Side-chain replacements in a minibinder against a Ktedonobacteria polyketide cyclase

Target polyketide cyclase sequence: MTDYESSLKIQALPDQVEQFISQVDNLPKYLPTTKSAMPQQGEHVRVEGSAHGHSYDSDGYFRVDKSRHRMEWGSNGEEKYSGWLQVTPLDAGKASEVVVHLTFDPSSNLRKEFNEPTDSKDKTIQEDLDKALLSIKNICEGKGGKVESKSAK

Starting binder sequence: MKKEEKRKMLEQKFNMMMIYFAYQIEGLEEIKEKSDNKEFFSKAIKEAKSKRSKMVRFFDSLFKLVDEQ

A model of the two together, with the target as the first chain:
């Protein structure tokens, strides 16, 4: 399994940040590789998008753990990945840290489809996590919008 | 202890741990900015973030054990 992580300080209240990132309809607003996310039954969501030049349309899950201020997602399809976003109060609750974590299953066909060296793929995934955090920051601070992935063009 | 009480205690410990790491990392970043030895503090920040991730995985396993009781 391969893990990726990024974190960023956001000058917005933790509850405001958590409320924004925990809505399924908001996923396309900050995830660079996601074009649409549609709630299904229970924790199921249908996610459409493109990553690194490859389109995908998959069944997944989106779960909110309010007690830990955490949003979890993952694939139920062929590409085995999972992730979480964690919101933590800073500056006596006047600011937030947001941590994003992503785990890929090594048996995923995604590596084969990219046909790329591991170091190049790692850099691209890390950049997409950084862009997701910047998108959340821009939106929650009212200073802009989504930061797009280069490969999502 | 009842399942709900165990979970609540675990939630409190988890949230305290996340706050601890957030402040520790922020403090190291502030020191690094003013330091002549930025590489030393960059390494310390990376190690703190790695330890945070390991602790989160450890807590996830504990939550699973509690939820499965």
């Amino acid at each position: 399994m391969t893990d990726y992580e990024s974190s960023l300080k956001i000058q917005a209240l933790p509850d405001q940040v958590e409320q924004f990132i925990s809505q399924v309809d908001n996923l396309p607003k900050y995830l660079p590789t996601t074009k649409s996310a549609m709630p299904q039954q229970g924790e199921h969501v249908r996610v459409e998008g493109s990553a690194h030049g490859h389109s995908y349309d998959s069944d997944g899950y989106f779960r909110v753990d309010k007690s830990r201020h955490r949003m979890e997602w993952g694939s139920n399809g062929e590409e085995k990945y999972s992730g979480w976003l964690q919101v933590t109060p800073l500056d006596a609750g006047k600011a937030s840290e947001v941590v994003v974590h992503l785990t890929f299953d090594p048996s995923s066909n995604l590596r084969k489809e990219f046909n790329e060296p591991t170091d190049s793929k790692d850099k691209t995934i890390q950049e997409d996590l950084d862009k997701a955090l910047l998108s959340i920051k821009n939106i929650c601070e009212g200073k802009g919008g989504k930061v797009e992935s280069k490969s999502a063009k | 202890m009842k399942k709900e009480e165990k979970r609540k205690m675990l939630e409190q410990k988890f949230n305290m741990m996340m706050i601890y790491f957030a402040y520790q990392i922020e403090g190291l970043e502030e020191i690094k900015e003013k330091s002549d030895n930025k590489e030393f503090f960059s390494k310390a920040i990376k190690e703190a973030k790695s330890k945070r991730s390991k602790m989160v995985r450890f807590f996830d396993s504990l939550f699973k054990l509690v939820d499965e009781q």

The site comprised target strands bearing Glu5, Lys9, Trp84, Gln86 and Glu97, flanked by helical Ser67 and Arg68 and by the loop around Asp91. Two binder helices lay against it. All structures and effects were computed, not measured. Each variant was built on the best design so far, and its replacements were carried forward only where stated.

The first variant combined E30K and V56T. Binder Glu30, in the first helix, had no steady target contact, while Val56, in the second, rested on target Trp84. With these replacements, predicted affinity rose, and both were kept. Thr56 still met Trp84 and Lys30 found no steady partner, but binder Ala22 and Glu26 gained contacts with target Thr88 and Leu90, respectively, suggesting a closer fit.

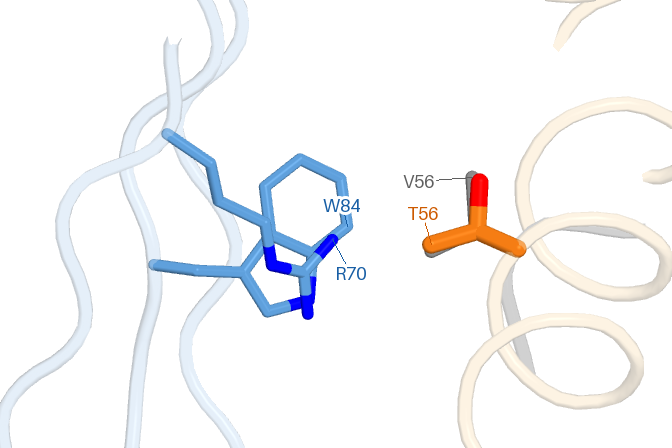
V56T beside target Arg70 and Trp84, with the old side chain gray, the new one orange and target residues blue. These views use one predicted model apiece and draw its polar contacts as dashes; the text follows the consensus of the predictions, so the two can differ.

K49I and F63Y altered the second helix, where Lys49 hydrogen-bonded to target Ser7 and Phe63 lay against target Arg68. The predicted consequence was a large loss of binding. No reliable pose emerged. Isoleucine cannot supply that hydrogen bond, though the added hydroxyl at 63 could also have been responsible.

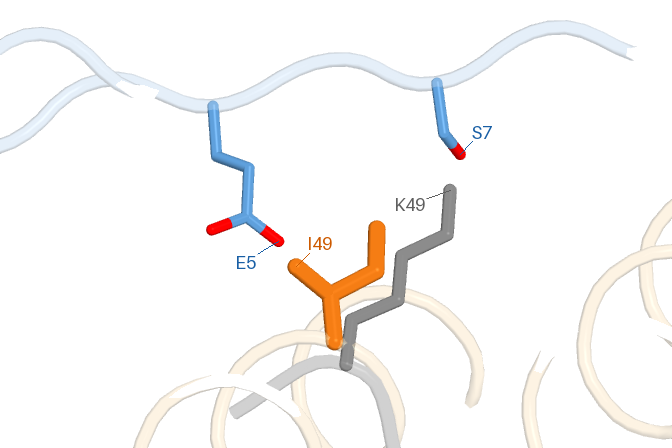
K49I beside target Glu5 and Ser7.

Y23E was paired with M55K. Binder Tyr23 touched target Leu90 and hydrogen-bonded to the backbone of Asp91 and Ala92; binder Met55 had no steady partner. This variant was predicted to fall far short of the best design so far. Its placement was uncertain, perhaps because glutamate removed ring packing and brought negative charge toward Asp91.

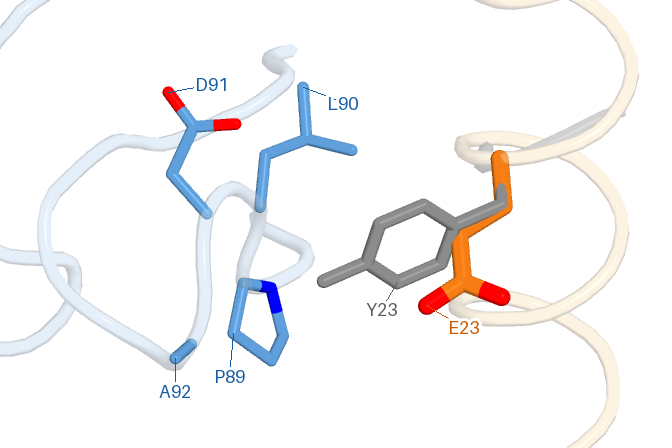
Y23E overlaid on the earlier pose, with target residues Pro89 to Ala92.

F14Y and K49T replaced binder Phe14, which lay against target Arg68 and Gln86, and Lys49, the partner of target Ser7. The variant was expected to associate more readily, and both replacements were retained. Tyr14 preserved the packing and added a hydrogen bond to Gln86, plausibly offsetting the bond lost by Thr49, which only grazed target Glu5.

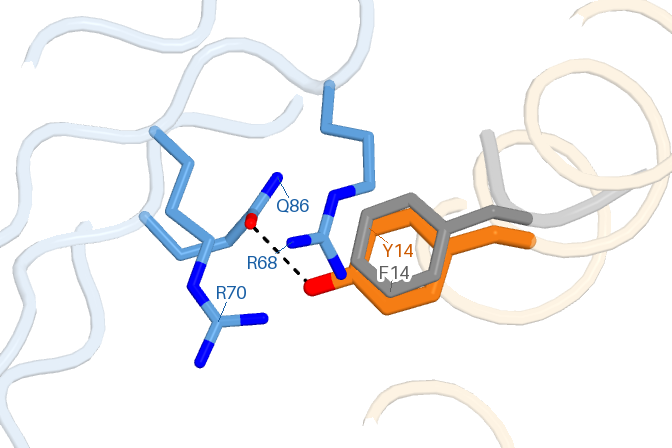
F14Y among target Arg68, Arg70 and Gln86.

R52Q and F63L came next. Binder Arg52 formed salt bridges with target Glu5 and Glu97 and touched Val99, while binder Phe63 met target Arg68. Together, the replacements appeared to strongly disfavor modelled binding. No dependable complex was found; neutral glutamine cannot form those bridges, but its effect was not isolated.

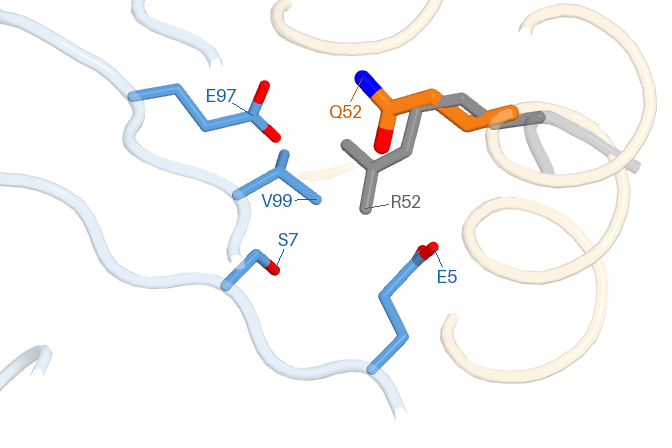
R52Q overlaid on the earlier pose, with target Glu5, Glu97 and Val99.

I25N changed a first-helix isoleucine that only brushed target Glu97. Predicted affinity fell sharply, leaving no well-defined pose. So slight a contact does not explain this, although asparagine may have destabilized the helix.

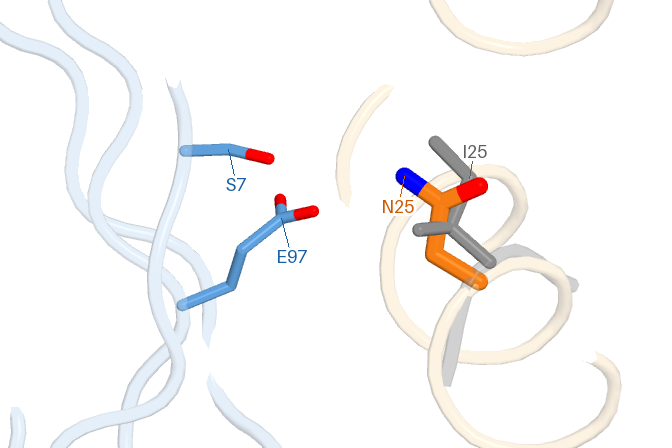
I25N overlaid on the earlier pose, with target Ser7 and Glu97.

E11K and Y23M replaced binder Glu11, hydrogen-bonded to target Ser67, and Tyr23, which held target Leu90 and the adjoining loop. The computed result was a large loss of binding, without a reliable pose. Methionine lacks the hydroxyl for bonding to the loop, and lysine may have been repelled by target Arg68.

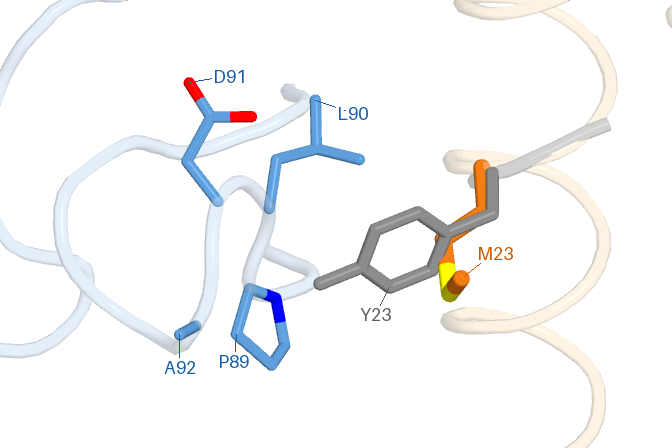
Y23M overlaid on the earlier pose, with target Leu90, Asp91 and Ala92.

E26L removed a binder glutamate that touched target Leu90 and paired with Lys9, close to the like-charged Asp91. The variant was predicted to bind far less well than the best design so far. It could not be placed with confidence, suggesting that the salt bridge mattered more than any relief from repulsion.

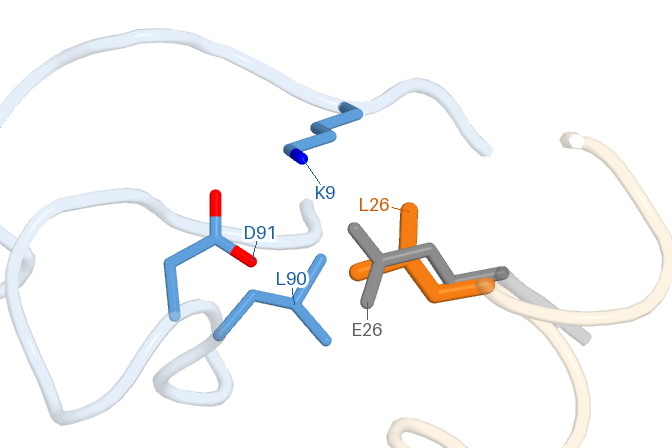
E26L overlaid on the earlier pose, with target Lys9, Leu90 and Asp91.

R52W exchanged the binder arginine bridging target Glu5 and Glu97 for tryptophan. On its own, it strongly disfavored predicted binding. No convincing pose remained, probably because a bulky neutral ring could not satisfy that acidic pair.

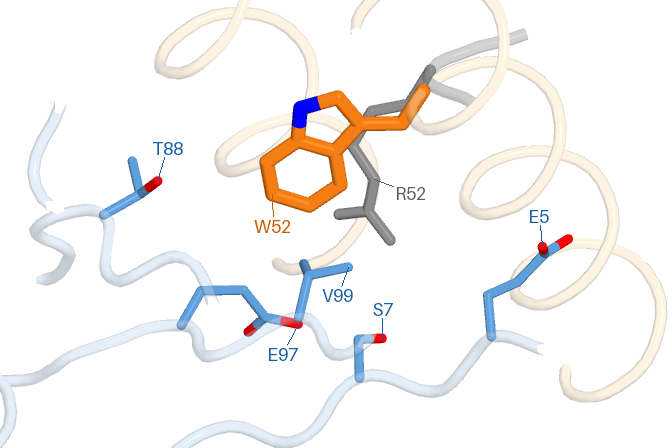
R52W near target Glu5, Glu97 and Val99.

M18R replaced a first-helix methionine resting on target Gln86. The variant was expected to associate more readily and was carried forward. Arg18 kept that contact and formed a salt bridge with target Glu97. This apparently outweighed two losses, the bond from binder Tyr23 to target Asp91 and the contact of binder Arg52 with target Val99.

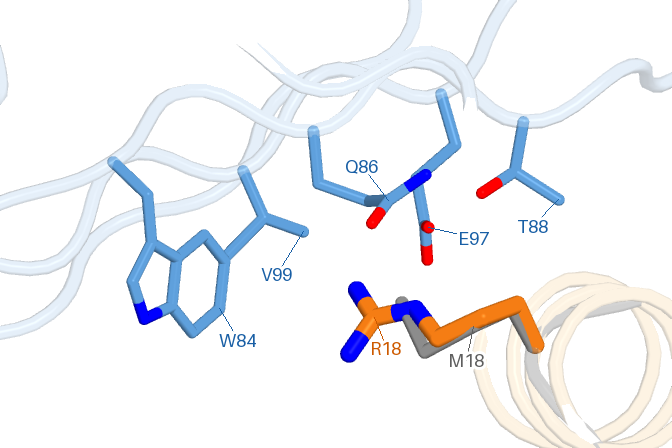
M18R near target Gln86, Thr88 and Glu97.

E26R and R57D reversed two binder charges, those of Glu26, paired with target Lys9, and Arg57, paired with target Asp3. Predicted affinity dropped steeply, and the pose became uncertain. Either reversal could have turned an attraction into a repulsion.

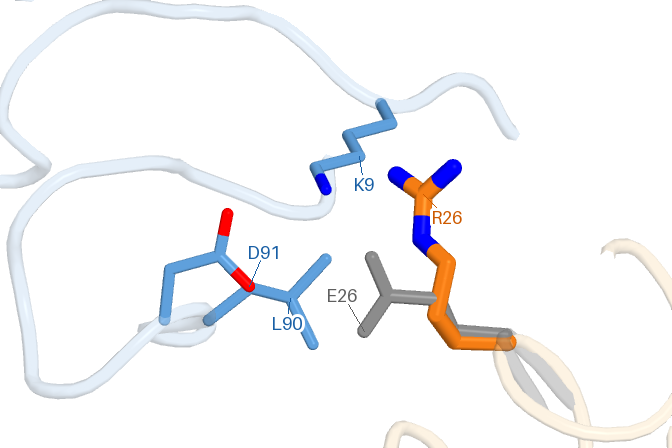
E26R overlaid on the earlier pose, with target Lys9, Leu90 and Asp91.

N15S accompanied D60W. Binder Asn15 hydrogen-bonded to the backbone of target Ser67, and binder Asp60 bridged target Arg68 and Arg70. A large loss in complex formation was predicted, with no trustworthy pose. Serine may have been too short to reach, and tryptophan offered the arginines no opposite charge.

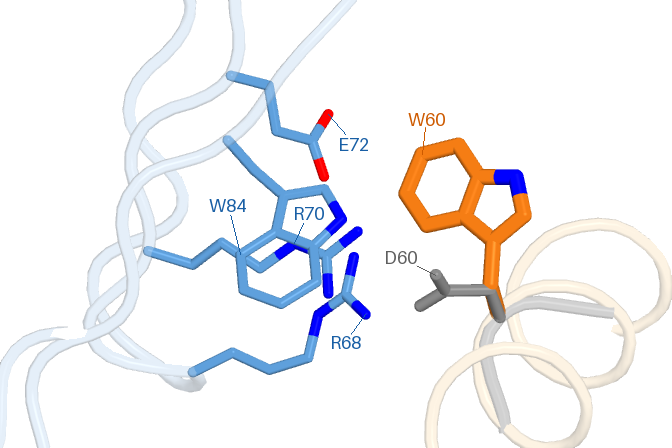
D60W overlaid on the earlier pose, with target Arg68, Arg70 and Trp84.

F63L was then tried alone, removing the binder ring that lay on target Arg68. The variant fell far below the best design so far in predicted binding and had no settled placement. A flat aromatic face probably suits arginine better than branched leucine does. This replacement might therefore have sufficed for the earlier loss with R52Q.

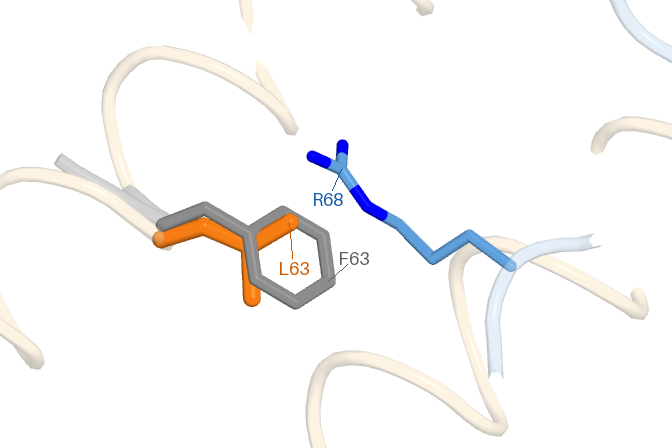
F63L overlaid on the earlier pose, with target Arg68.

E26D shortened the binder's acidic side chain that contacted target Lys9 and Leu90 near Asp91. The variant was predicted to associate more readily and was adopted. Asp26 kept the same contacts, while binder Ala22 reached Leu90, binder Tyr23 regained its bond to Asp91, and binder Lys30 formed a salt bridge with Asp91. The shorter side chain may have let the helix settle nearer the loop.

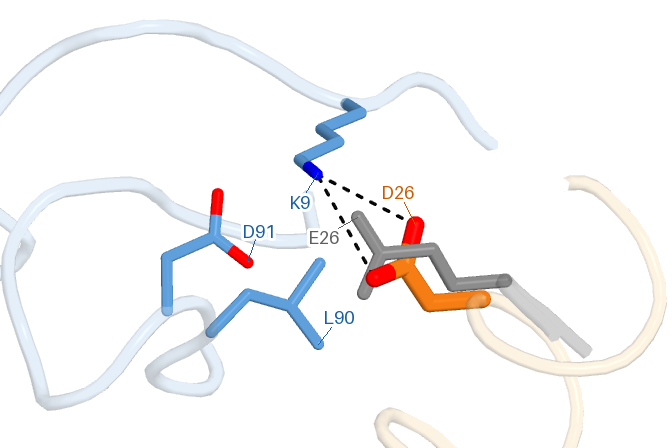
E26D beside target Lys9, Leu90 and Asp91.

E11D and A22L changed binder Glu11, bonded to target Ser67, and binder Ala22, nestled against target Thr88, Leu90 and Glu97. Computed affinity fell greatly. The binder took a different pose, with Asp11 lacking a steady partner and Leu22 touching target Ser7, Leu8, Lys9 and Glu97. Leucine may have been too large for the original space, though the shorter Asp11 could have contributed.

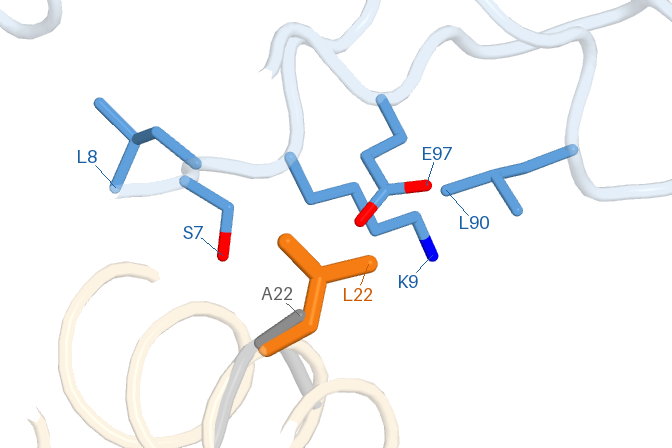
A22L with target Ser7, Leu8, Lys9 and Glu97, the old binder overlaid on the new pose.

R18G removed the binder side chain that touched target Gln86 and paired with Glu97. The predicted effect was a large loss of binding. Gly18 scarcely reached target Thr88, binder Arg7 lost its salt bridge to target Asp65, and binder Ala22 left target Leu90. New contacts from binder Thr49 and Arg52 apparently could not offset these losses or glycine's tendency to loosen helices.

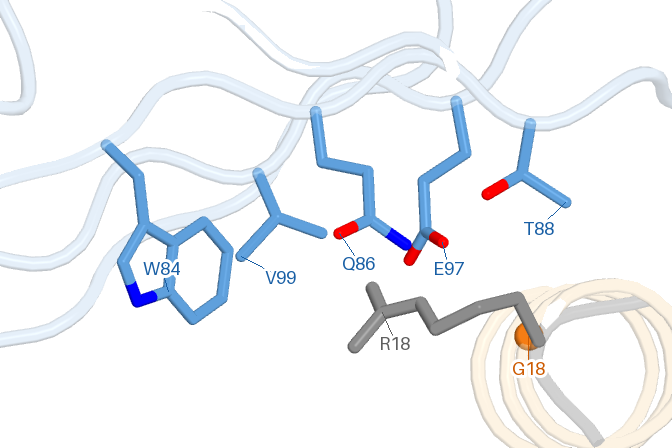
R18G near target Gln86, Thr88 and Glu97.

E11F replaced the binder glutamate that hydrogen-bonded to target Ser67 near the like-charged Asp65. Taken alone, it appeared to strongly disfavor modelled binding. Phe11 lay against target Ser67 and Arg68, and binder Arg52 regained target Val99, but extra packing seemed a poor substitute for the hydrogen bond.

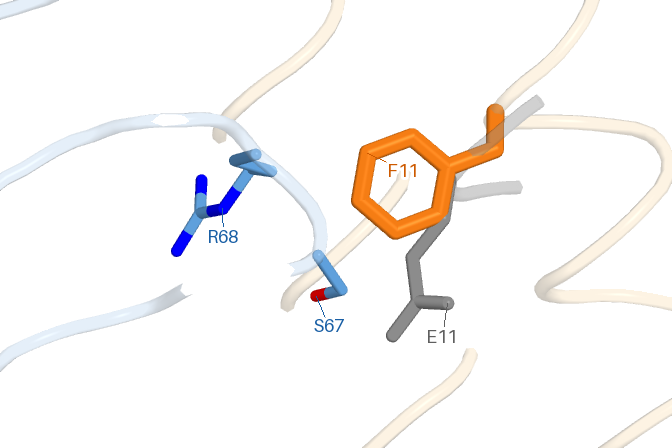
E11F beside target Ser67 and Arg68.

I19Q and A22Y altered binder Ile19, which rested on target Thr88 and Pro89, and Ala22, which met target Thr88, Leu90 and Glu97. The variant was predicted to underperform the best design so far. In a shifted pose, Gln19 touched target Leu90 and bonded to the Asp91 backbone, while Tyr22 met target Lys9, Leu90 and Glu97. Binder Glu11 traded target Ser67 for His69. Bulk at position 22 may again have displaced the helix.

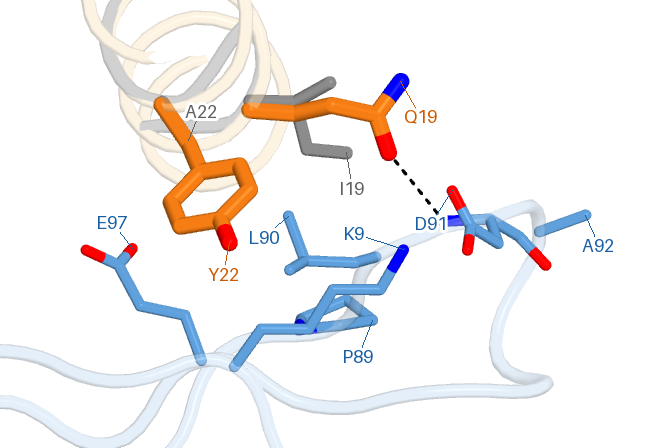
A22Y and I19Q with target Lys9, Leu90, Asp91 and Glu97, the old binder overlaid on the new pose.

A22G and D26E removed the binder methyl group facing target Thr88, Leu90 and Glu97 and lengthened the acid paired with target Lys9. The variant was expected to associate far less readily and gave no reliable pose. Because Glu26 had supported a pose in earlier designs, glycine was the likelier cause, though it was not tested alone.

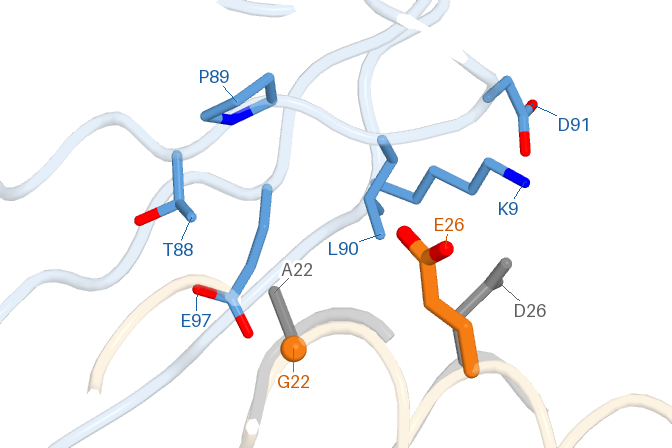
D26E and A22G overlaid on the earlier pose, with target Lys9, Thr88, Leu90 and Glu97.

The best design overall carried F14Y, M18R, E26D, E30K, K49T and V56T. It was predicted to bind far better than the starting design, through a confidently modelled interface.

Final binder sequence: MKKEEKRKMLEQKYNMMRIYFAYQIDGLEKIKEKSDNKEFFSKAIKEATSKRSKMTRFFDSLFKLVDEQ

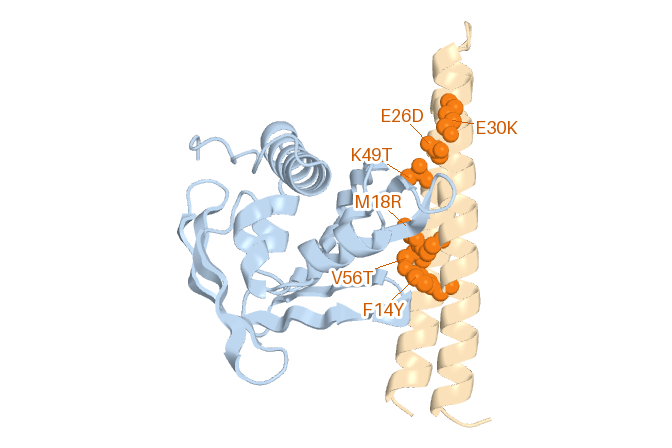
The final complex, with the target pale blue, the binder pale orange and side chains that differ from the start as orange spheres.

The predictions favored a binder that matched this target's patches of charge: Arg18 and Arg52 facing target Glu97, with Arg52 also reaching Glu5; Asp60 facing target Arg68 and Arg70; and a short acid, Asp26, facing target Lys9, with Lys30 nearby for target Asp91. They also favored aromatic binder residues, namely Tyr14 at target Gln86 and Arg70, Tyr23 at the Asp91 loop and Phe63 on target Arg68. Binder Glu11 and Asn15 supplied hydrogen bonds to target Ser67, while nonpolar Ile19 and small Ala22 fitted the target strand from Thr88 to Leu90. The predictions argued against neutralizing or reversing paired charges, removing the rings, and placing phenylalanine at 11, glycine at 18 or asparagine at 25. Bulk at 22 also looked unfavorable, although that evidence came only from paired replacements.